# Shaping a minibinder against an archaeal acetate–CoA ligase

The target was the alpha subunit of archaeal acetate–CoA ligase [ADP-forming] II, represented by this sequence: MNVAVIGASADRKKYGNKAVRAWIAAGHSVYPVNPKENEIEGIRCYKSISEIPVNVDVATLYLPPSAAVLALDQIAEKKVGLVYVNPGVESPELSAKGKTLKLRLINACSILAAGQDPEKL

The starting design was a 73-residue minibinder: DLLLEEIRRLSRIPDLSAEAAIQALAVMPGNAADFIERRFGPEAAAELKRRQRRHAEHYQRQRREFGRGWYNQ

The predicted pose of the binder on its target:
């Protein structure tokens, strides 16, 4: 699958970096998104999900709640099939907006959803 | 209902393994044990419940650590 990691990080101690490594290890094509980075883990990093040149099957959010709410508009326009809302990203506003946009939002650790162990990353 | 939609999707996969089904459902809230038990037996349903509990505990632990710079954007 094509997986967008929104809020990806160059810092290997952060979950936004562990998620990039986890979804690669699970055998997926990974598209890190962070407007402040050009590359993450040797992979081209995109300024927004809109700039990814392929369909995106899964988006995983590693953003503060207010930033995550703003990101849903581009995620809906990209017609992403599934969105993982990682711990601490969730808010009532996010859930309400996801419903309005008819997005599939799942409150889950996306590293575990990829079948990876966050303690080993 | 996201759980019911995912169960319907999985039900259409003819060569679905117990491991693949459990992995897909373990991160979702709600009771999927009946579906797994019918298709893969009671031991698989028990494993699903164990993984759902593990995921829930991990999720709550990560939430307590939220704000320590983990999503520093």
């Amino acid at each position: 699958m094509n997986v967008a990691v929104i809020g990806a990080s160059a810092d290997r101690k952060k979950y936004g970096n562990k998620a990039v490594r986890a979804w690669i290890a699970a055998g997926h094509s990974v598209y890190p998104v962070n407007p402040k980075e050009n590359e993450i883990e040797g992979i081209r990093c995109y300024k927004s999900i809109s700039e990814i040149p392929v369909n995106v099957d899964v988006a995983t959010l590693y953003l503060p709640p207010s930033a995550a709410v703003l990101a849903l508009d581009q995620i809906a326009e990209k017609k992403v099939g599934l969105v993982y809302v990682n711990p601490g990203v969730e808010s009532p506003e996010l859930s309400a907006k996801g419903k309005t946009l008819k997005l599939r939002l799942i409150n889950a650790c996306s590293i575990l959803a990829a079948g990876q162990d966050p303690e080993k990353l | 209902d996201l759980l019911l939609e995912e169960i319907r999707r999985l039900s259409r996969i003819p060569d679905l393994s117990a491991e693949a089904a459990i992995q897909a459902l373990a991160v979702m809230p709600g009771n999927a044990a009946d579906f797994i038990e019918r298709r893969f037996g009671p031991e698989a349903a028990a494993e699903l419940k164990r993984r759902q509990r593990r995921h829930a505990e991990h999720y709550q632990r990560q939430r307590r650590e939220f704000g320590r710079g983990w999503y520093n954007q």

The target site spanned strand residues R104 and I106, a largely nonpolar patch around A108 and L112 bordered by acidic D117 and E119, and loops around P87 and Y62, near Y15. All structures and effects of sequence changes were inferred by computation, not measured. Each trial altered the best design so far and was compared with it, and substitutions were kept only when predicted to strengthen binding.

## The early helices, helix 4 and the tail

Trial 1 combined Q23→N in helix 2 with R63→H in helix 4. Binder Q23 had rested on target G115, while R63 had lain against target P87 and formed a salt bridge with E90. Predicted binding was essentially unchanged. The asparagine still met G115 and the histidine hydrogen-bonded to E90, perhaps replacing enough of the original contact.

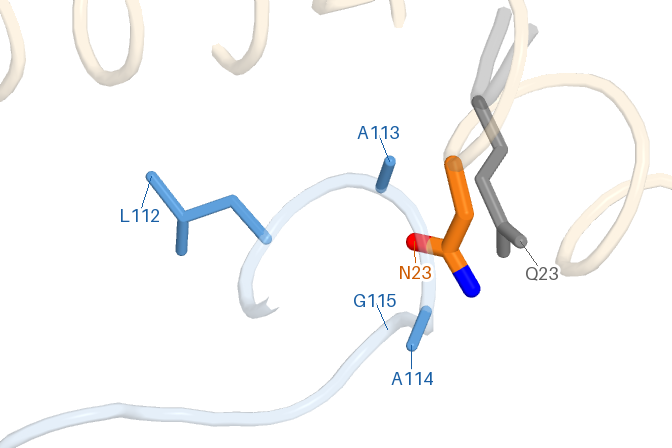
Q23→N is shown near target L112 to G115, with the old side chain gray, the new one orange and target residues blue. Here and below, any dashes link polar atoms that lie close in one sampled model; the discussion ignores those that don't recur across predictions.

Trial 2 made E6→R in helix 1 and Y71→D in the C-terminal tail. Binder E6 had paired with target R104, and Y71 had touched target Y62, L63, P87 and V89. The pair made little difference to predicted binding. The arginine hydrogen-bonded to target Y84, and the aspartate reached target S9, N34 and K14, apparently trading packing for polar contacts, though near the like charge of target E37.

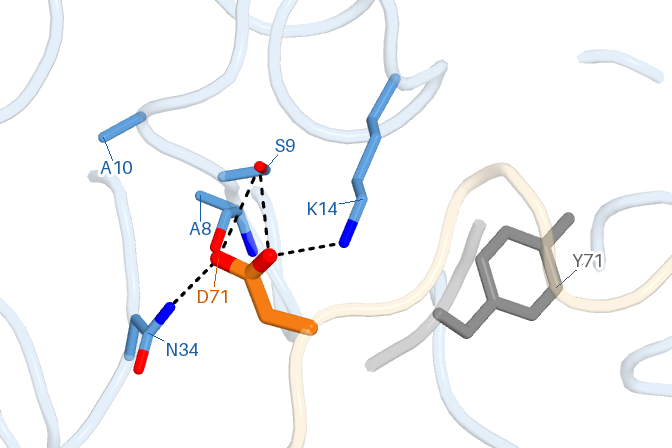
Y71→D is shown near target S9, K14 and N34, with the old binder overlaid on the new pose.

In trial 3, L2→I changed a helix 1 contact with target R104, and Y71→V shortened the same tail tyrosine. Predicted binding held steady. The isoleucine added target I106, while the valine met target Y62, L63 and P64, suggesting that position 71 did not require a ring.

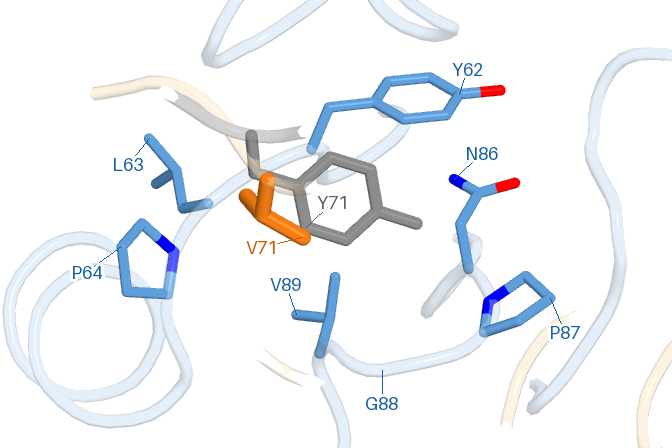
Y71→V is shown with target Y62, L63, P64 and P87.

Trial 4 paired Y71→V with R63→M, replacing two neighbors of target P87, one of them the partner of target E90. This was predicted to weaken binding. No reliable pose emerged, so contacts could not explain the loss.

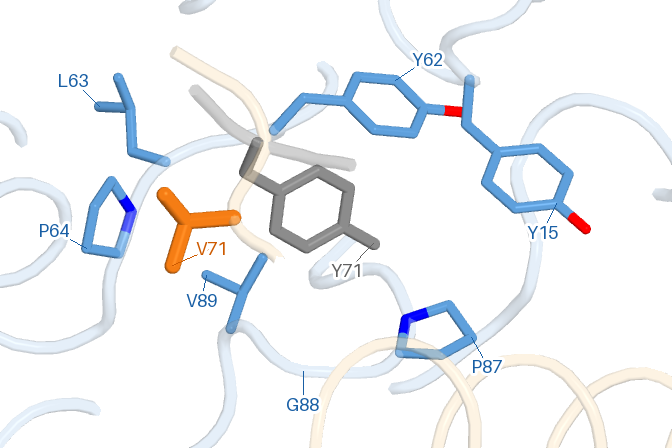
Y71→V is shown with target Y15, Y62, P87 and V89.

Trial 5 introduced R63→L and F66→Q in helix 4, where the arginine had paired with target E90 and the phenylalanine had covered target P65 and G88. Predicted binding stayed about level. The leucine kept contact with target P87, which the glutamine only grazed, so the salt bridge appeared dispensable.

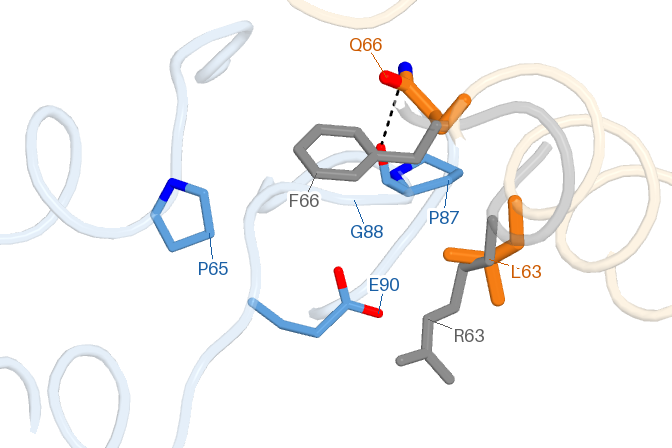
R63→L and F66→Q are shown with target P65, P87, G88 and E90.

Trial 6 tested E5→F and G69→D. Binder E5 had formed a salt bridge with target R104, and the G69 backbone had hydrogen-bonded to target K14. The predicted effect was negligible. The phenylalanine lay against target G81, L82 and R104, possibly offsetting the lost charge pair, while the aspartate hardly reached K14.

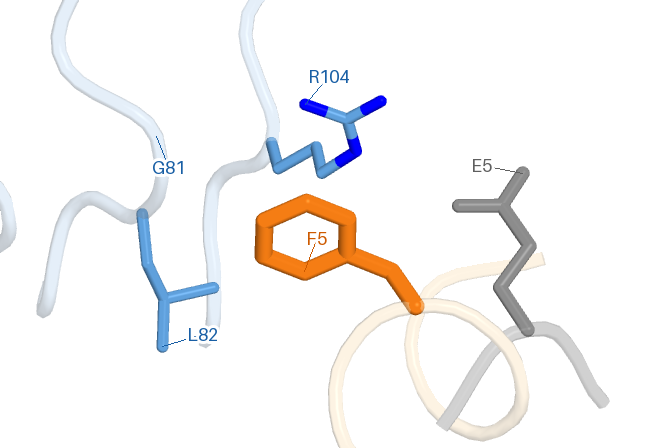
E5→F is shown with target G81, L82 and R104.

## Helix 4 near target Y15 and P118

Trial 7 combined Q62→R with Y71→I. Binder Q62 had touched target P87 and hydrogen-bonded to Y15, while Y71 had bonded to the P87 backbone. The pair was predicted to strengthen binding, and both were carried forward. The arginine lay against Y15 and P87, but the isoleucine made no consistent contact. These contacts did not explain the gain, and neither substitution could be credited alone.

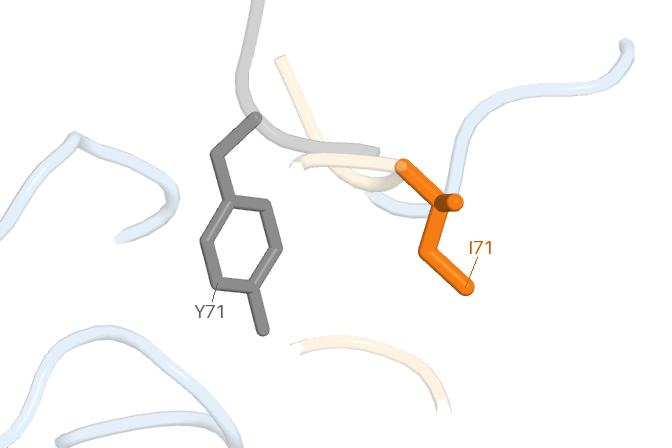
Y71→I is shown with the old binder overlaid on the new pose and no target residue close enough to draw.

Trial 8 made only R62→Y, replacing that arginine beside target Y15 and P87. Binding was predicted to weaken. The tyrosine kept both neighbors and added a hydrogen bond to target E119, but binder H58 lost contact with target P118. A flexible, positive side chain may have suited this spot near an acidic residue better than a rigid ring.

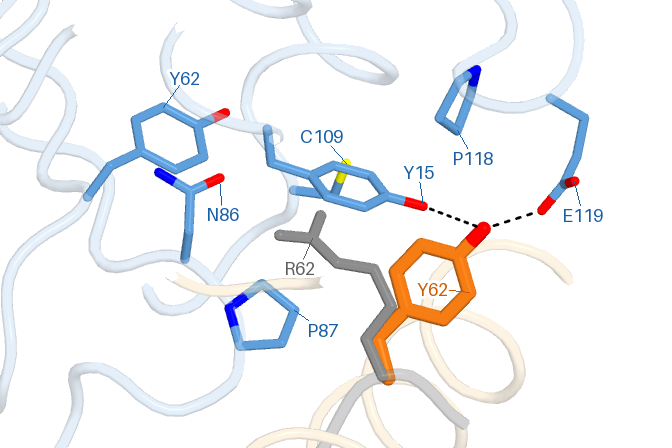
R62→Y is shown with target Y15, P87, P118 and E119.

In trial 9, H58→D replaced a ring resting on target C109, L112 and P118, and F66→L replaced one resting on target G88. Together they were predicted to weaken binding greatly. The aspartate retained only L112, and the leucine scarcely met the target. Because F66→Q had been tolerated earlier, a short, charged group on a nonpolar patch seemed the likelier cause, though it was not tested alone.

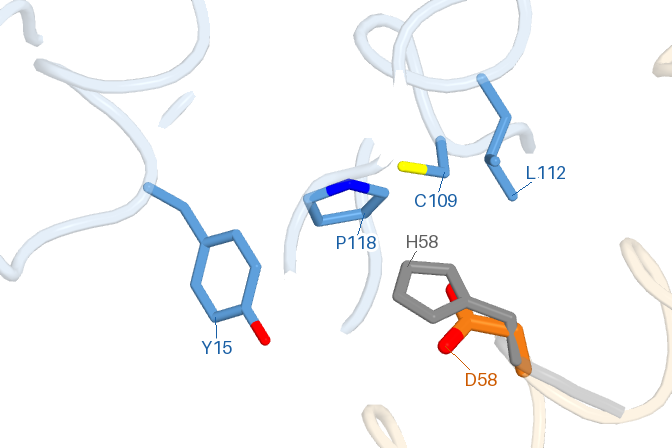
H58→D is shown with target C109, L112 and P118.

## The binder's loops and the patch around target L112

Trial 10 made M28→Y, in the loop after helix 2, and Q73→W at the C terminus. The methionine had touched target I106, and the glutamine had only brushed target S9, K14 and Y62. These substitutions were predicted to strengthen binding, and both were kept. The tyrosine stayed on I106. The tryptophan spread across target Y62, L63, P64, P65, G88 and V89, and its backbone hydrogen-bonded to those of target Y15 and G16. Its broad ring plausibly helped by covering nonpolar surface once occupied by binder Y71, although M28→Y may also have contributed.

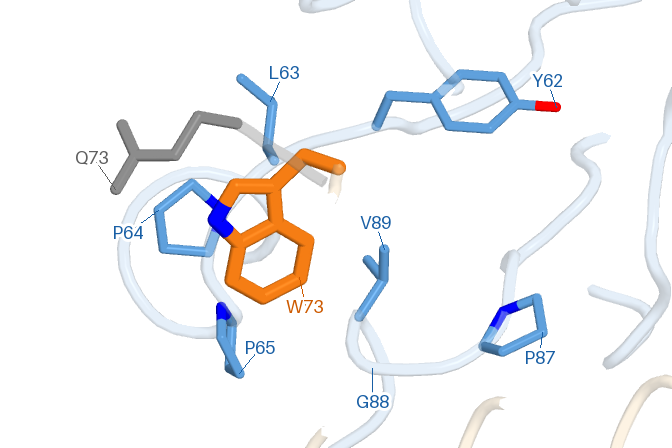
Q73→W is shown with target Y62 to P65 and P87 to V89.

Trial 11 combined H55→D and R62→H in helix 4. Binder H55 had touched target A108 and L112 and hydrogen-bonded to the C109 backbone, while R62 had met target Y15 and P87. Predicted binding weakened sharply. The new histidine kept both neighbors, but the aspartate held only L112. Lost packing and hydrogen bonding at 55 may have mattered, as may the added negative charge near the target's acidic edge, where binder R54 lost its salt bridge to D117.

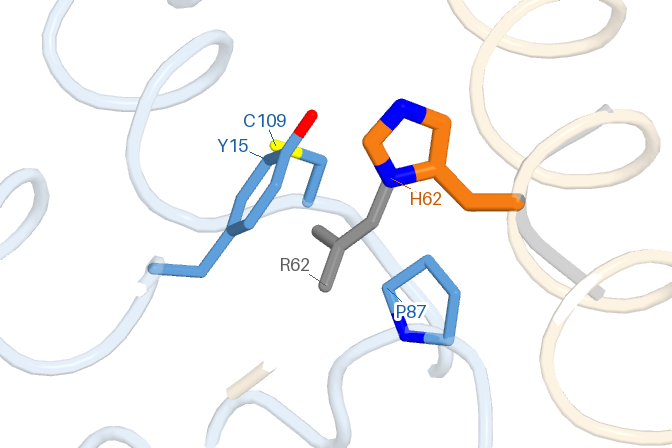
R62→H is shown with target Y15, P87 and C109.

Trial 12 tested Q23→I alone, at the helix 2 contact with target G115. It was predicted to strengthen binding and joined the best design so far. The isoleucine remained on G115, and binder V27 regained contact with target L112. Glycine leaves its backbone exposed, and a nonpolar side chain probably covered it better than glutamine or asparagine had.

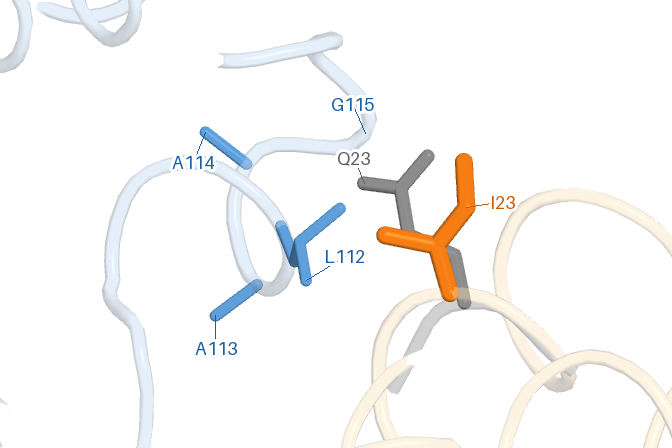
Q23→I is shown with target L112 to G115.

## The surface around target P87 and A108, and its edges

Trial 13 made Y59→L and R62→Q. Binder Y59, in helix 4, had touched target N86, P87, N107 and A108 and hydrogen-bonded to E90 and the V85 backbone; R62 had lain on target Y15 and P87. The pair was predicted to weaken binding substantially. The glutamine kept both neighbors, whereas the leucine reached only target P87, A108 and C109. Losing tyrosine's reach and hydroxyl was a likely cost, alongside any from losing arginine.

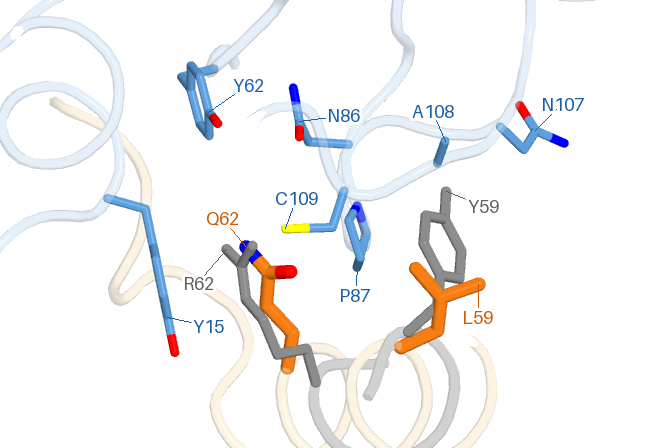
Y59→L and R62→Q are shown with target Y15, N86, P87 and A108.

In trial 14, R63→K altered the side chain beside target P87 and E90. Predicted binding barely moved. Lysine preserved both the P87 contact and the salt bridge, consistent with this position's tolerance of several side chains.

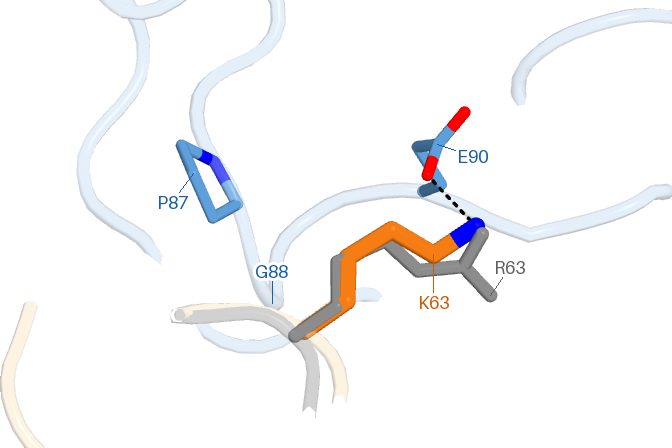
R63→K is shown with target P87, G88 and E90.

Trial 15 introduced V27→W and Y28→L. The valine had sat against target A108, L112 and A113, and the tyrosine against target I106. Much weaker binding was predicted. The tryptophan met target Y84, I106 and A113, the leucine only skimmed I106, and binder H55 lost its bond to target C109. The bulky ring may have failed to fit the valine's space, disturbing nearby contacts.

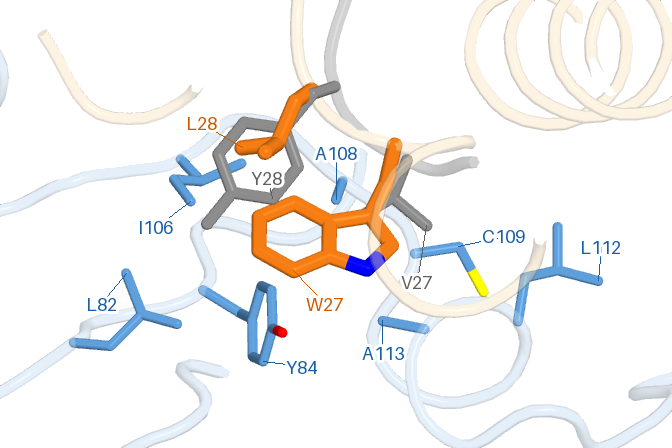
V27→W and Y28→L are shown with target Y84, I106, A108 and A113.

Trial 16 made R61→E, reversing a helix 4 charge that had paired with target E119. This was predicted to weaken binding. The glutamate found no lasting partner, most likely because attraction to the acidic edge had become repulsion.

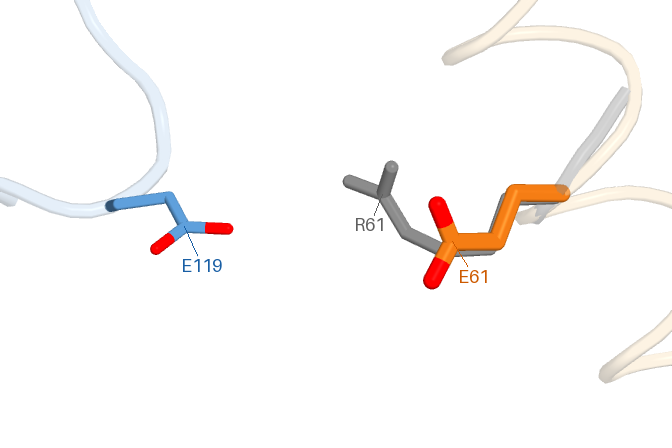
R61→E is shown with target E119.

Trial 17 combined E5→L, at the salt bridge with target R104, and Y59→S, at the tyrosine between target P87 and A108. Binding was predicted to weaken severely. The pose was too uncertain to assign contacts. Since E5→F had been tolerated, removal of the tyrosine was the more plausible cause.

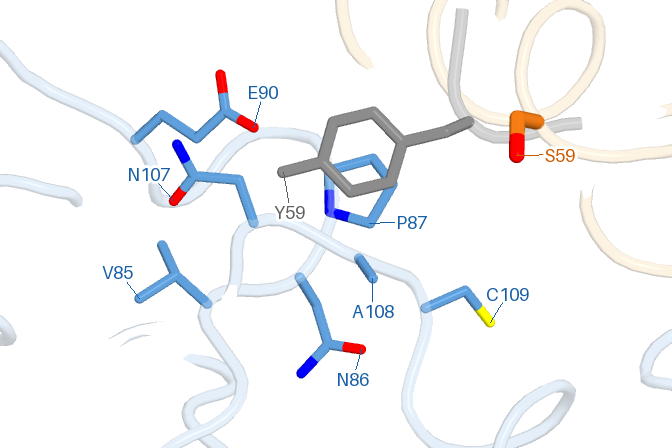
Y59→S is shown with target V85, P87, E90 and A108.

## The whole interface

The best design overall came from trial 12. It carried Q23→I, M28→Y, Q62→R, Y71→I and Q73→W, and was predicted to bind far more strongly than the starting design.

Its sequence was: DLLLEEIRRLSRIPDLSAEAAIIALAVYPGNAADFIERRFGPEAAAELKRRQRRHAEHYQRRRREFGRGWINW

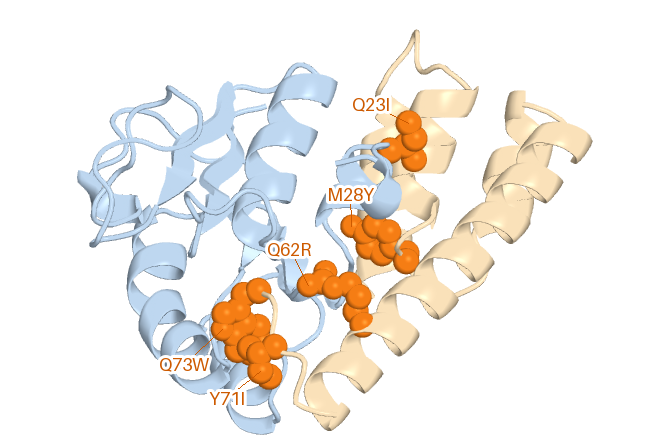
The final complex is shown with the target pale blue, the binder pale orange and side chains that differ from the start as orange spheres.

The predictions favored an interface carried by binder helix 4: histidines at 55 and 58 against the patch around target L112, a hydrogen-bonding tyrosine at 59, and arginines at 61, facing target E119, and at 62, across target Y15 and P87. Around this core they favored a nonpolar side chain at 23, a compact one at 27, and aromatic rings at 28 and 73. Only the preferences at 23, 61 and 62 were isolated by single substitutions. Binder positions 2, 5, 6, 63, 69 and 71 were more permissive, although R63→M with Y71→V was disfavored. The predictions also argued against acidic residues at 55, 58 or 61, a smaller side chain at 59, and added bulk at 27 paired with loss of the ring at 28.